# Nanobody edits against an Atopobiaceae helix-turn-helix transcriptional regulator

Target, the regulator or possibly one domain of it: MLHAMQIIPDVARTHVCTQVEVDMRSMLKVRLFEADMSQKELAERVGVSKDTVWRWTTDEGVGSMTLRRAVEVSEVLGCDVDGQFGLFRR

Starting nanobody, numbered sequentially along the chain: QVQLQESGGGLVQAGGSLRLSCAGSGRTSSILVVAWFRQAPGKEREFVSSIRMSDGSAVYRDSVKGRFTIARDNAANAVYLQMNSLKPEDTAVYYCAALLRYESSDYWGQGTQVTVSS

Here is the predicted structure of the unmutated complex.
Amino acid sequence: MLHAMQIIPDVARTHVCTQVEVDMRSMLKVRLFEADMSQKELAERVGVSKDTVWRWTTDEGVGSMTLRRAVEVSEVLGCDVDGQFGLFRR
Amino acid sequence: QVQLQESGGGLVQAGGSLRLSCAGSGRTSSILVVAWFRQAPGKEREFVSSIRMSDGSAVYRDSVKGRFTIARDNAANAVYLQMNSLKPEDTAVYYCAALLRYESSDYWGQGTQVTVSS
């Protein structure tokens, strides 16, 4: 039913990301939803501000998450750090 | 707004099967993920399965993997949970919920009761 999310044309996929950065997508919002956990609750359990968790839910901000924080978050949520069920998607 | 309607619950003997449906209406094109949760009496609500609407990729809690299958049906504007080899431990109210791409709030259905007798 719902392929309406495919708003990015194939042309965008043929362009190589610049050498300055890798274009990564945050999956944290999805993993929070699956864990039935609010951003506030995650912030409390990991020991960071709600603004920090919010930043991690954005594509622009997910890259600010250290590896140590990613491991902590994945353990709290019961998911992987990377891969199909991880916190990021390339 | 999005509205979700569950159906397909009922009473079934252990080892049996049920198919739950989650029908969506409203602005369903913004839905990113649909998930099933369940809540048994006296227990916290728990994740069962989810499907990403863009590519159909699915996640399952370990205890239902291999027995339950989540699928989307574009023509029916619906998501289904096929539940096979049901056990008494699967008895719960099952909820479907939707995560939208551009909103911070989730949308939830009203729930449908599944009862598995031994």

All structures here are models, and every binding effect was predicted by scoring them rather than measured.

## Ser29Glu/Ser50Asn/Val59Phe/Leu99Phe

This mutant scored far below the parent sequence, which was the starting nanobody. In the parent, CDR2 Ser50 hydrogen-bonded to target Glu34, CDR2 Val59 lay against target Phe85, and CDR3 Leu99 touched target Lys29, Val30 and Phe33. The binder's Ser29, in CDR1, had no lasting contact. The larger side chains may have crowded the interface, but the mutant could not be placed reliably and no single edit could be blamed.

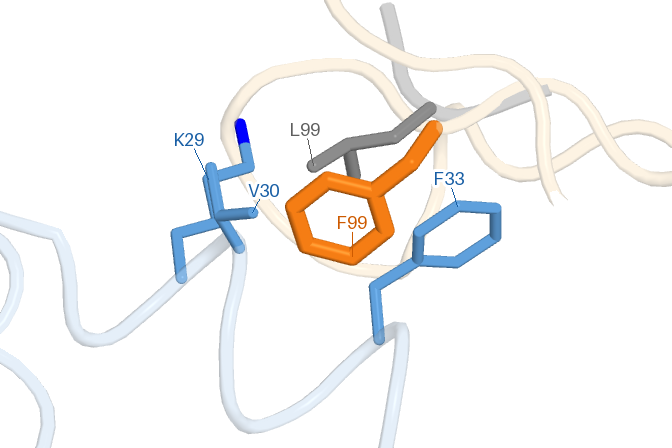
Leu99Phe, overlaid on the parent's pose near target Lys29, Val30 and Phe33, with the old side chain gray, the new one orange and target residues blue. Throughout, dashed lines are the polar contacts of just the one model drawn; some don't hold up in repeat predictions, and the text doesn't count them.

## Ser50Lys/Glu103Gln

With Ser50Lys/Glu103Gln, the modelled interaction became much weaker. Lysine might seem a natural partner for target Glu34, but it is far longer than the serine that had bonded there. CDR3 Glu103 had a backbone hydrogen bond to target Lys29, which glutamine could in principle keep. No dependable pose emerged to show what happened at either site.

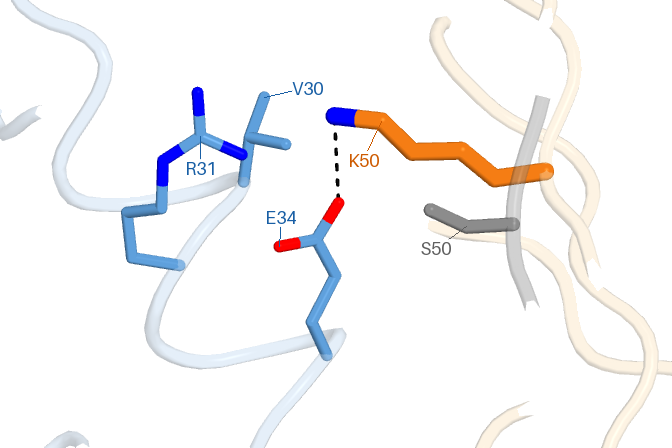
Ser50Lys beside target Val30, Arg31 and Glu34.

## Ala35Phe/Asp106Tyr

The modelled interface deteriorated sharply with this pair. The binder's Ala35 (CDR1) and Asp106 (CDR3) had both rested against target Phe33. Aromatic rings can pack well together, but only given room, and the lack of a credible pose suggested that at least one new ring did not fit.

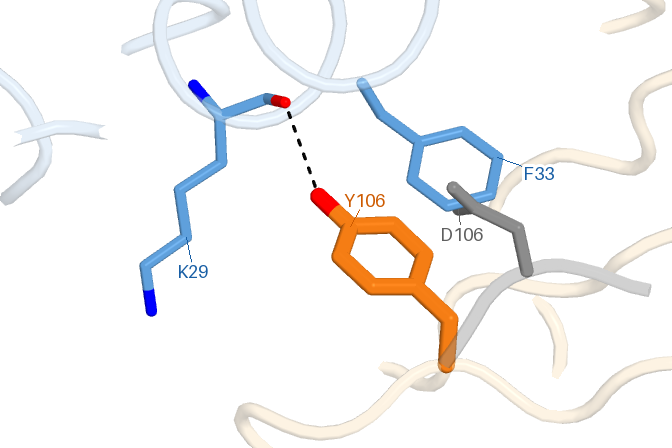
Asp106Tyr with target Lys29 and Phe33.

## Ala97Phe

Ala97Phe alone scored far below the parent sequence. This CDR3 alanine also touched target Phe33, and replacing its methyl group with a benzyl group left no trustworthy pose. The likely reading was that the target's ring already occupied the space the new ring needed.

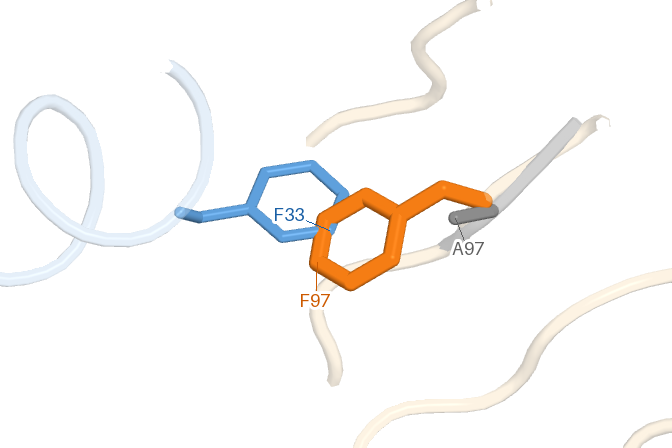
Ala97Phe next to target Phe33, superimposed on the parent's pose.

## Ser57Thr/Val59Leu/Leu100His/Ser104Glu

The modelled interaction got stronger with these edits, and the mutant became the parent sequence. In CDR2, Thr57 packed against target Gln84, which serine had only grazed, while Leu59 kept the contact with target Phe85. In CDR3, His100 made a backbone hydrogen bond to target Lys29, where leucine had hardly reached. Glu104 formed a salt bridge with target Lys50, giving a partner to a previously idle position.

The pose also shifted, bringing the binder's Arg52 close to the like charge of target Arg31. The added packing and polar contacts plausibly outweighed that, though the gain could not be assigned to any one edit.

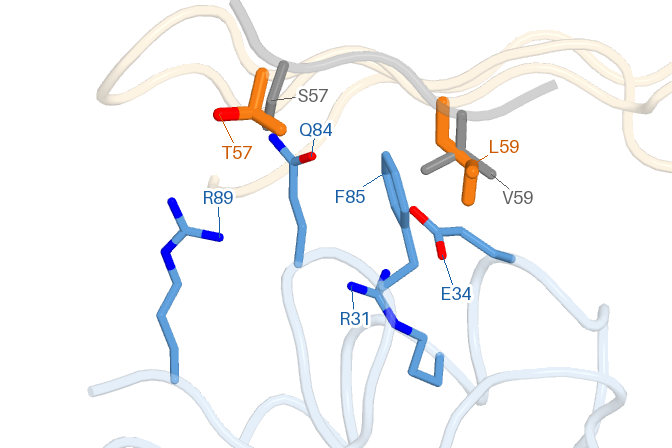
Val59Leu and Ser57Thr with target Arg31, Glu34, Gln84, Phe85 and Arg89.

## Ser50Arg

Ser50Arg scored well below the new parent sequence, a large loss. The arginine did form a salt bridge with target Glu34 in place of serine's hydrogen bond, but it also approached the positive target Arg31. Elsewhere, the binder's Thr57 came off target Gln84, and its Arg52 moved away from Arg31. The long side chain apparently disturbed the seating of CDR2, at a cost the salt bridge could not repay.

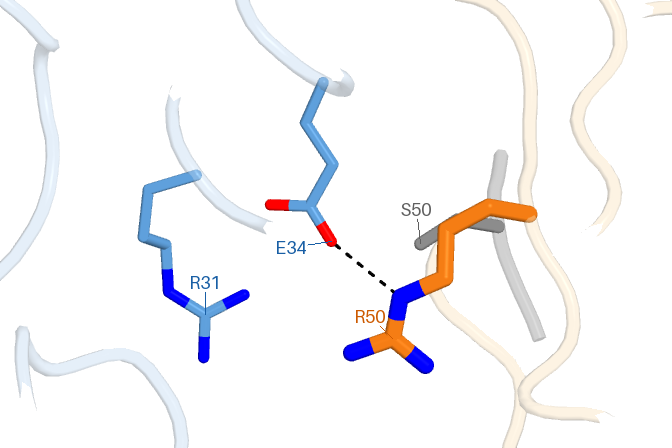
Ser50Arg with target Arg31 and Glu34.

## Leu99Val/Asp106Lys

These CDR3 edits made the modelled interaction much weaker. Val99 still touched target Lys29 and Phe33 but no longer reached Val30. Lys106 lay against target Phe33 just as aspartate had, despite the reversed charge. The lost hydrophobic contact was the visible suspect, although this mutant could not separate the edits.

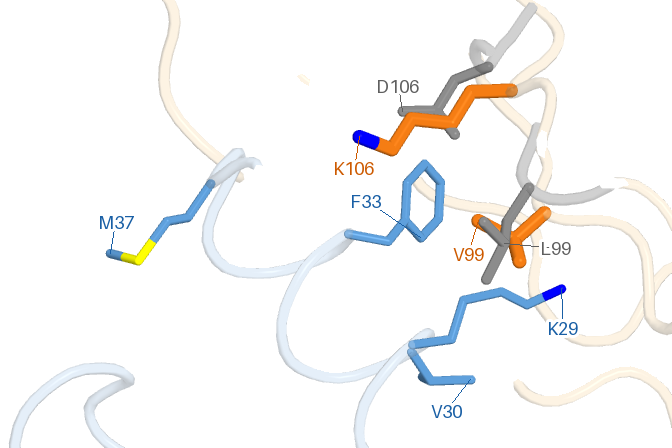
Leu99Val and Asp106Lys among target Lys29, Val30, Phe33 and Met37.

## Asp55Gly/Ala97Val

This mutant scored below the parent sequence. CDR2 Asp55 had been forming a salt bridge with target Arg89, and glycine offered nothing in its place. Val97 stayed against target Phe33, while packing on target Glu34 passed from the binder's framework Phe37 to its Leu59, and its Arg52 drew away from target Arg31. Either the missing salt bridge or the extra bulk at binder position 97 could have caused the decline.

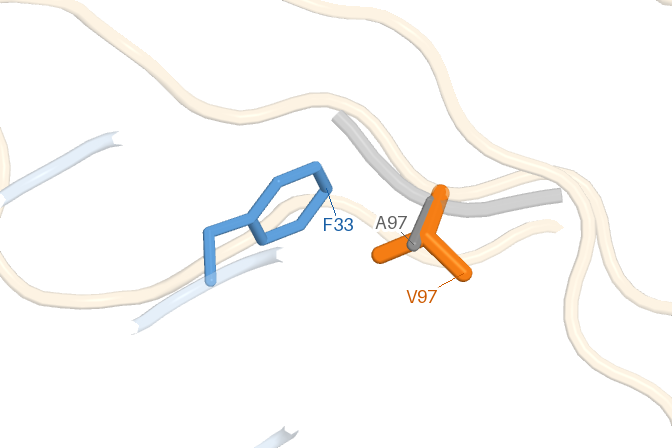
Ala97Val against target Phe33.

## Leu99Val

On its own, Leu99Val caused a large deterioration of the modelled interface. The binder again kept its contacts with target Lys29 and Phe33 and lost the one with Val30. This edit was therefore enough for a steep drop without Asp106Lys. Valine is hydrophobic too, but it is a carbon shorter and branches next to the backbone, so leucine's reach and shape seemed to be what mattered.

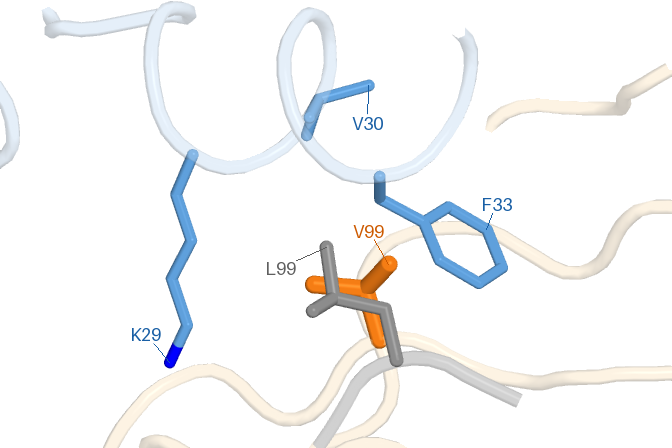
Leu99Val with target Lys29, Val30 and Phe33.

## Asp106Ala

Asp106Ala scored above the parent sequence and was carried forward. Both side chains packed against target Phe33, so the contacts did not explain the gain. One possibility was that the aspartate had paid a penalty for shedding water beside a nonpolar ring without gaining a charged partner on the target. Alanine would keep the contact without that cost.

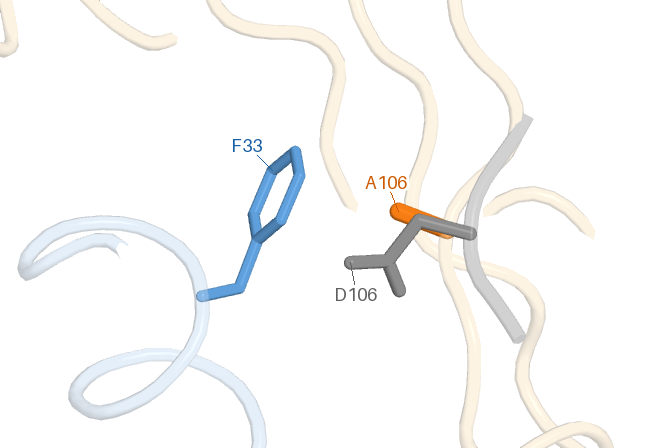
Asp106Ala beside target Phe33.

## Val33Ile/Leu59Ile/Leu99Asp/Arg101Lys

The modelled interaction weakened greatly in this mutant, and its pose was uncertain. In the parent, CDR1 Val33 touched target Val30 and Phe33, CDR2 Leu59 touched target Phe85, and CDR3 Arg101 had a backbone hydrogen bond to target Lys29. Those positions received conservative edits, whereas Leu99Asp put a short, charged side chain into the binder's hydrophobic contact with target Val30 and Phe33. That made it the likeliest cause, though it was not tested alone.

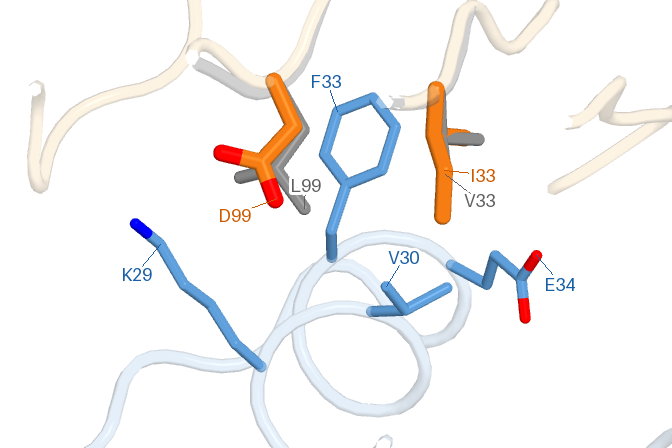
Leu99Asp and Val33Ile, placed on the parent's pose, with target Lys29, Val30, Phe33 and Glu34.

## Val33Tyr/Arg52Gly

With Val33Tyr/Arg52Gly the modelled interface improved, making this the next parent sequence. The binder's Tyr33 kept valine's contacts with target Val30 and Phe33 and extended to Met27. In CDR2, Arg52 had packed against target Arg89 while sitting near the positive charges of both Arg89 and Arg31, and glycine removed that packing along with the presumed repulsion. Framework Trp108 also gained a contact with target Asp36. Broader packing and better electrostatics were both reasonable explanations, and their shares remained unknown.

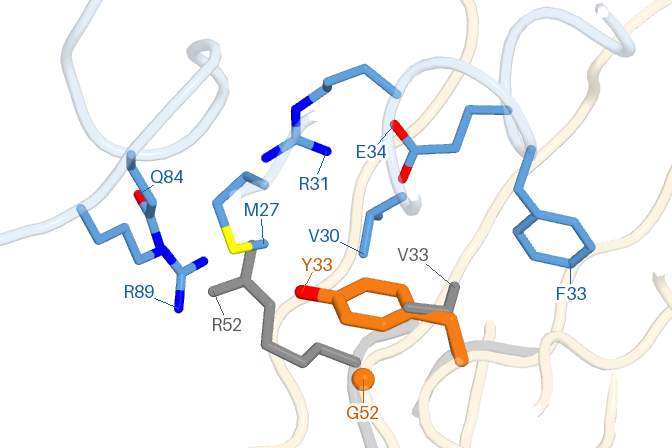
Val33Tyr and Arg52Gly with surrounding target residues, including Met27, Val30, Arg31, Phe33 and Arg89.

## Ser50Leu

Ser50Leu fell far below the parent sequence in score. Leucine could not replace the hydrogen bond to target Glu34, and the mutant had no reliable pose. Asparagine, lysine, arginine and leucine had now all appeared at this binder position in poorly scoring mutants, the last two as single edits. They differ in chemistry but are all larger than serine, which pointed to a tight site suited to a small hydroxyl side chain.

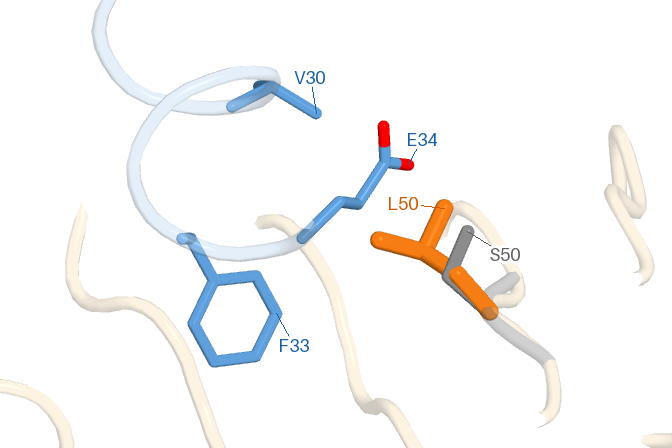
Ser50Leu, overlaid on the parent's pose, near target Val30, Phe33 and Glu34.

## Asp55Gly/Thr57Ser/Leu59Phe/Glu104Arg

This combination left the modelled interaction far weaker. The binder's Gly55 gave up the salt bridge to target Arg89. Its Arg104 lost glutamate's salt bridge to target Lys50 and its packing on Gln39, merely brushing Gln39 and Trp54. Binder Ser57 traded packing on target Gln84 and Phe85 for a hydrogen bond to Gln84, while Phe59 stayed on target Phe85. Losing both charge pairs probably mattered, but the edits were not isolated.

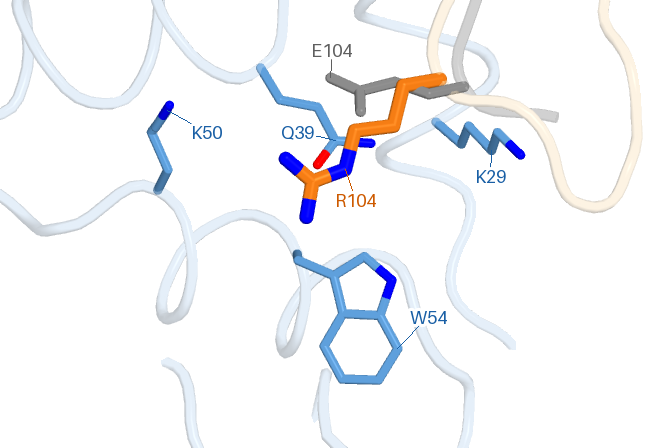
Glu104Arg with target Lys29, Gln39, Lys50 and Trp54.

## Tyr33Phe/Asp55Ile/Thr57Pro/Ala106Leu

A steep deterioration of the modelled interface followed these edits, and no convincing pose was found. Tyr33Phe removed the hydroxyl from the ring lying on target Met27, Val30 and Phe33, and Asp55Ile removed the charge paired with target Arg89. Thr57Pro constrained the backbone beside target Gln84 and Phe85, while Ala106Leu added bulk next to target Phe33. Any of these could have contributed.

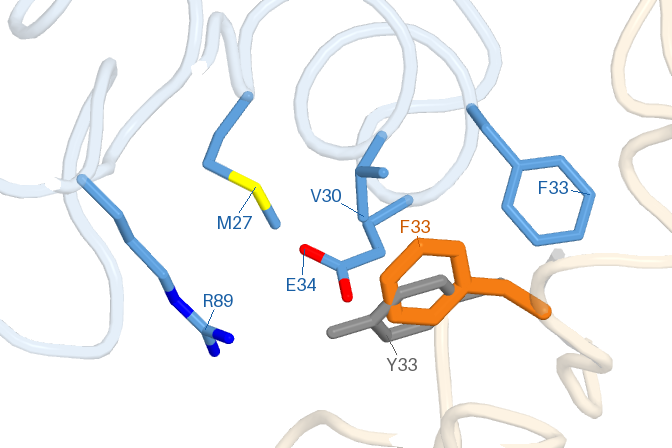
Tyr33Phe, superimposed on the parent's pose, with target Met27, Val30, Phe33, Glu34 and Arg89.

## Ala35Pro

The single edit Ala35Pro scored far below the parent sequence. The alanine's contact with target Phe33 gave way to an uncertain pose. Proline is only modestly larger, but its ring restricts the backbone and removes an amide hydrogen, so it may have distorted the binder's strand as well as crowding the target's ring.

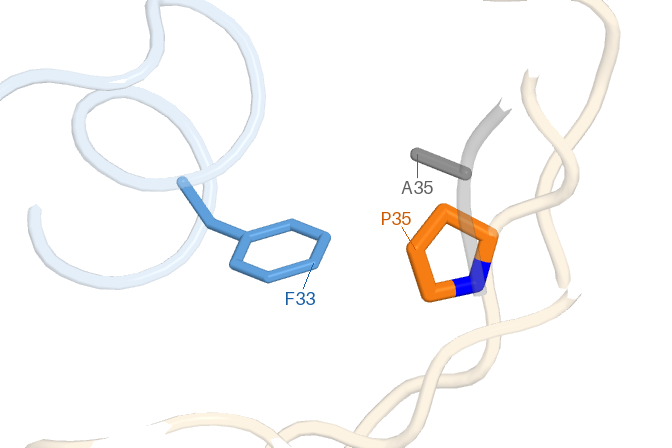
Ala35Pro next to target Phe33.

## Ala35Lys/Thr57Ser/Ala97Met/Ala98Leu

Here the modelled interaction got much weaker, again without a dependable pose. The binder's Ala35 and Ala97 had packed against target Phe33, and CDR3 Ala98 had just skimmed it. Enlarging them all, and adding a charge, probably overfilled the space around that ring. Thr57Ser also removed a methyl group near target Gln84 and Phe85, with an effect that could not be separated.

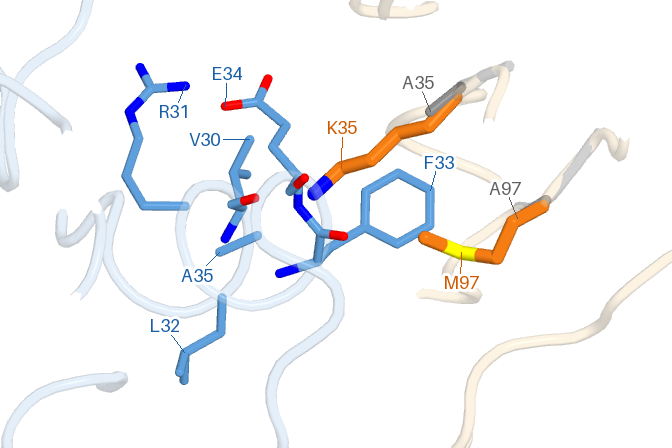
Ala35Lys and Ala97Met, placed on the parent's pose, along target residues Val30 to Ala35.

## Ala35Tyr

Ala35Tyr made the modelled interface deteriorate severely. The tyrosine touched target Phe33 and Glu34 and hydrogen-bonded to Glu34. The binder's Glu104 also gained a hydrogen bond to the backbone of target Gln39, and its Trp108 reached target Phe33. However, the binder's Tyr33 lost target Phe33, and its Phe37 lost target Glu34 and Asp36. The large ring seemed to make its own contacts by displacing better ones, consistent with the poor scores of every mutant that replaced this alanine.

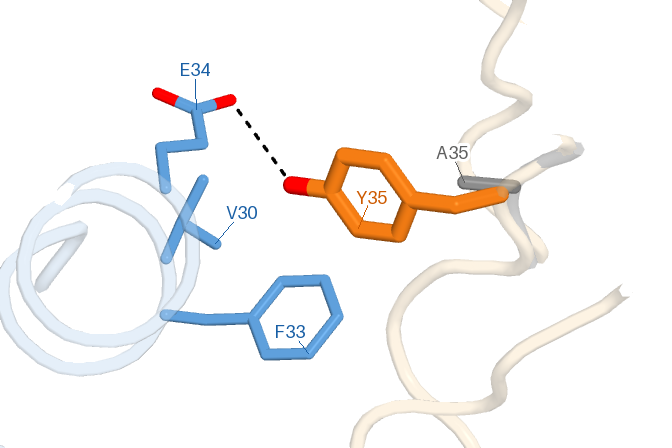
Ala35Tyr with target Val30, Phe33 and Glu34, the parent binder being overlaid on the mutant's pose.

## The final design

The best design carried Val33Tyr/Arg52Gly/Ser57Thr/Val59Leu/Leu100His/Ser104Glu/Asp106Ala. It scored far above the starting nanobody, and its interface was predicted with confidence.

Final sequence: QVQLQESGGGLVQAGGSLRLSCAGSGRTSSILYVAWFRQAPGKEREFVSSIGMSDGTALYRDSVKGRFTIARDNAANAVYLQMNSLKPEDTAVYYCAALHRYEESAYWGQGTQVTVSS

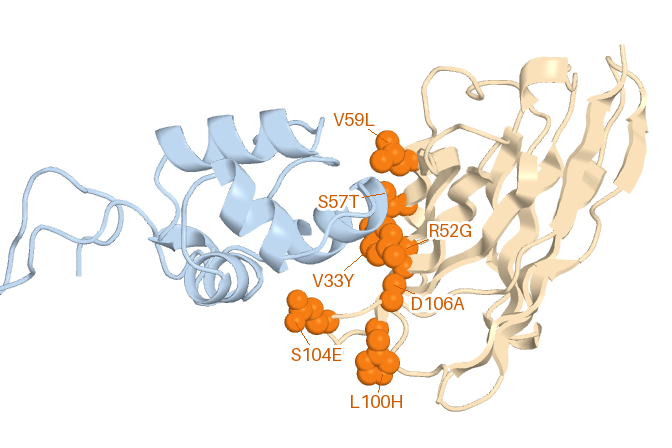
The whole final complex, with the target pale blue, the binder pale orange and side chains that differ from the start as orange spheres.

## What this target wants from a binder

The predictions favored a close, mostly nonpolar fit around target Phe33. That meant alanine at binder positions 35, 97 and 106, with Leu99 spanning target Lys29, Val30 and Phe33. The best design also had a tyrosine at binder position 33, where there was room to reach target Met27. For target Glu34, the preferred partner was the small, hydrogen-bonding Ser50. Framework Phe37, Phe47, Arg45 and Trp108, never edited, supplied further contacts in the stretch from target Phe33 to Asp36.

Around this core, the favored design paired acidic side chains with the target's basic ones, Asp55 with Arg89 and Glu104 with Lys50. Its Thr57 and Leu59 covered the target's Gln84 and Phe85 loop, and its His100, Arg101 and Glu103 made backbone hydrogen bonds to target Lys29. These preferences were less certain, because those positions only ever changed in combination.

The predictions argued against enlarging binder positions 35, 50 or 97, putting proline at 35, or shortening Leu99. They also leaned against a charge at binder position 106 and against positive side chains near target Arg31 and Arg89. A new salt bridge or hydrogen bond did not help the modelled interface when it came with bulk that displaced the surrounding packing.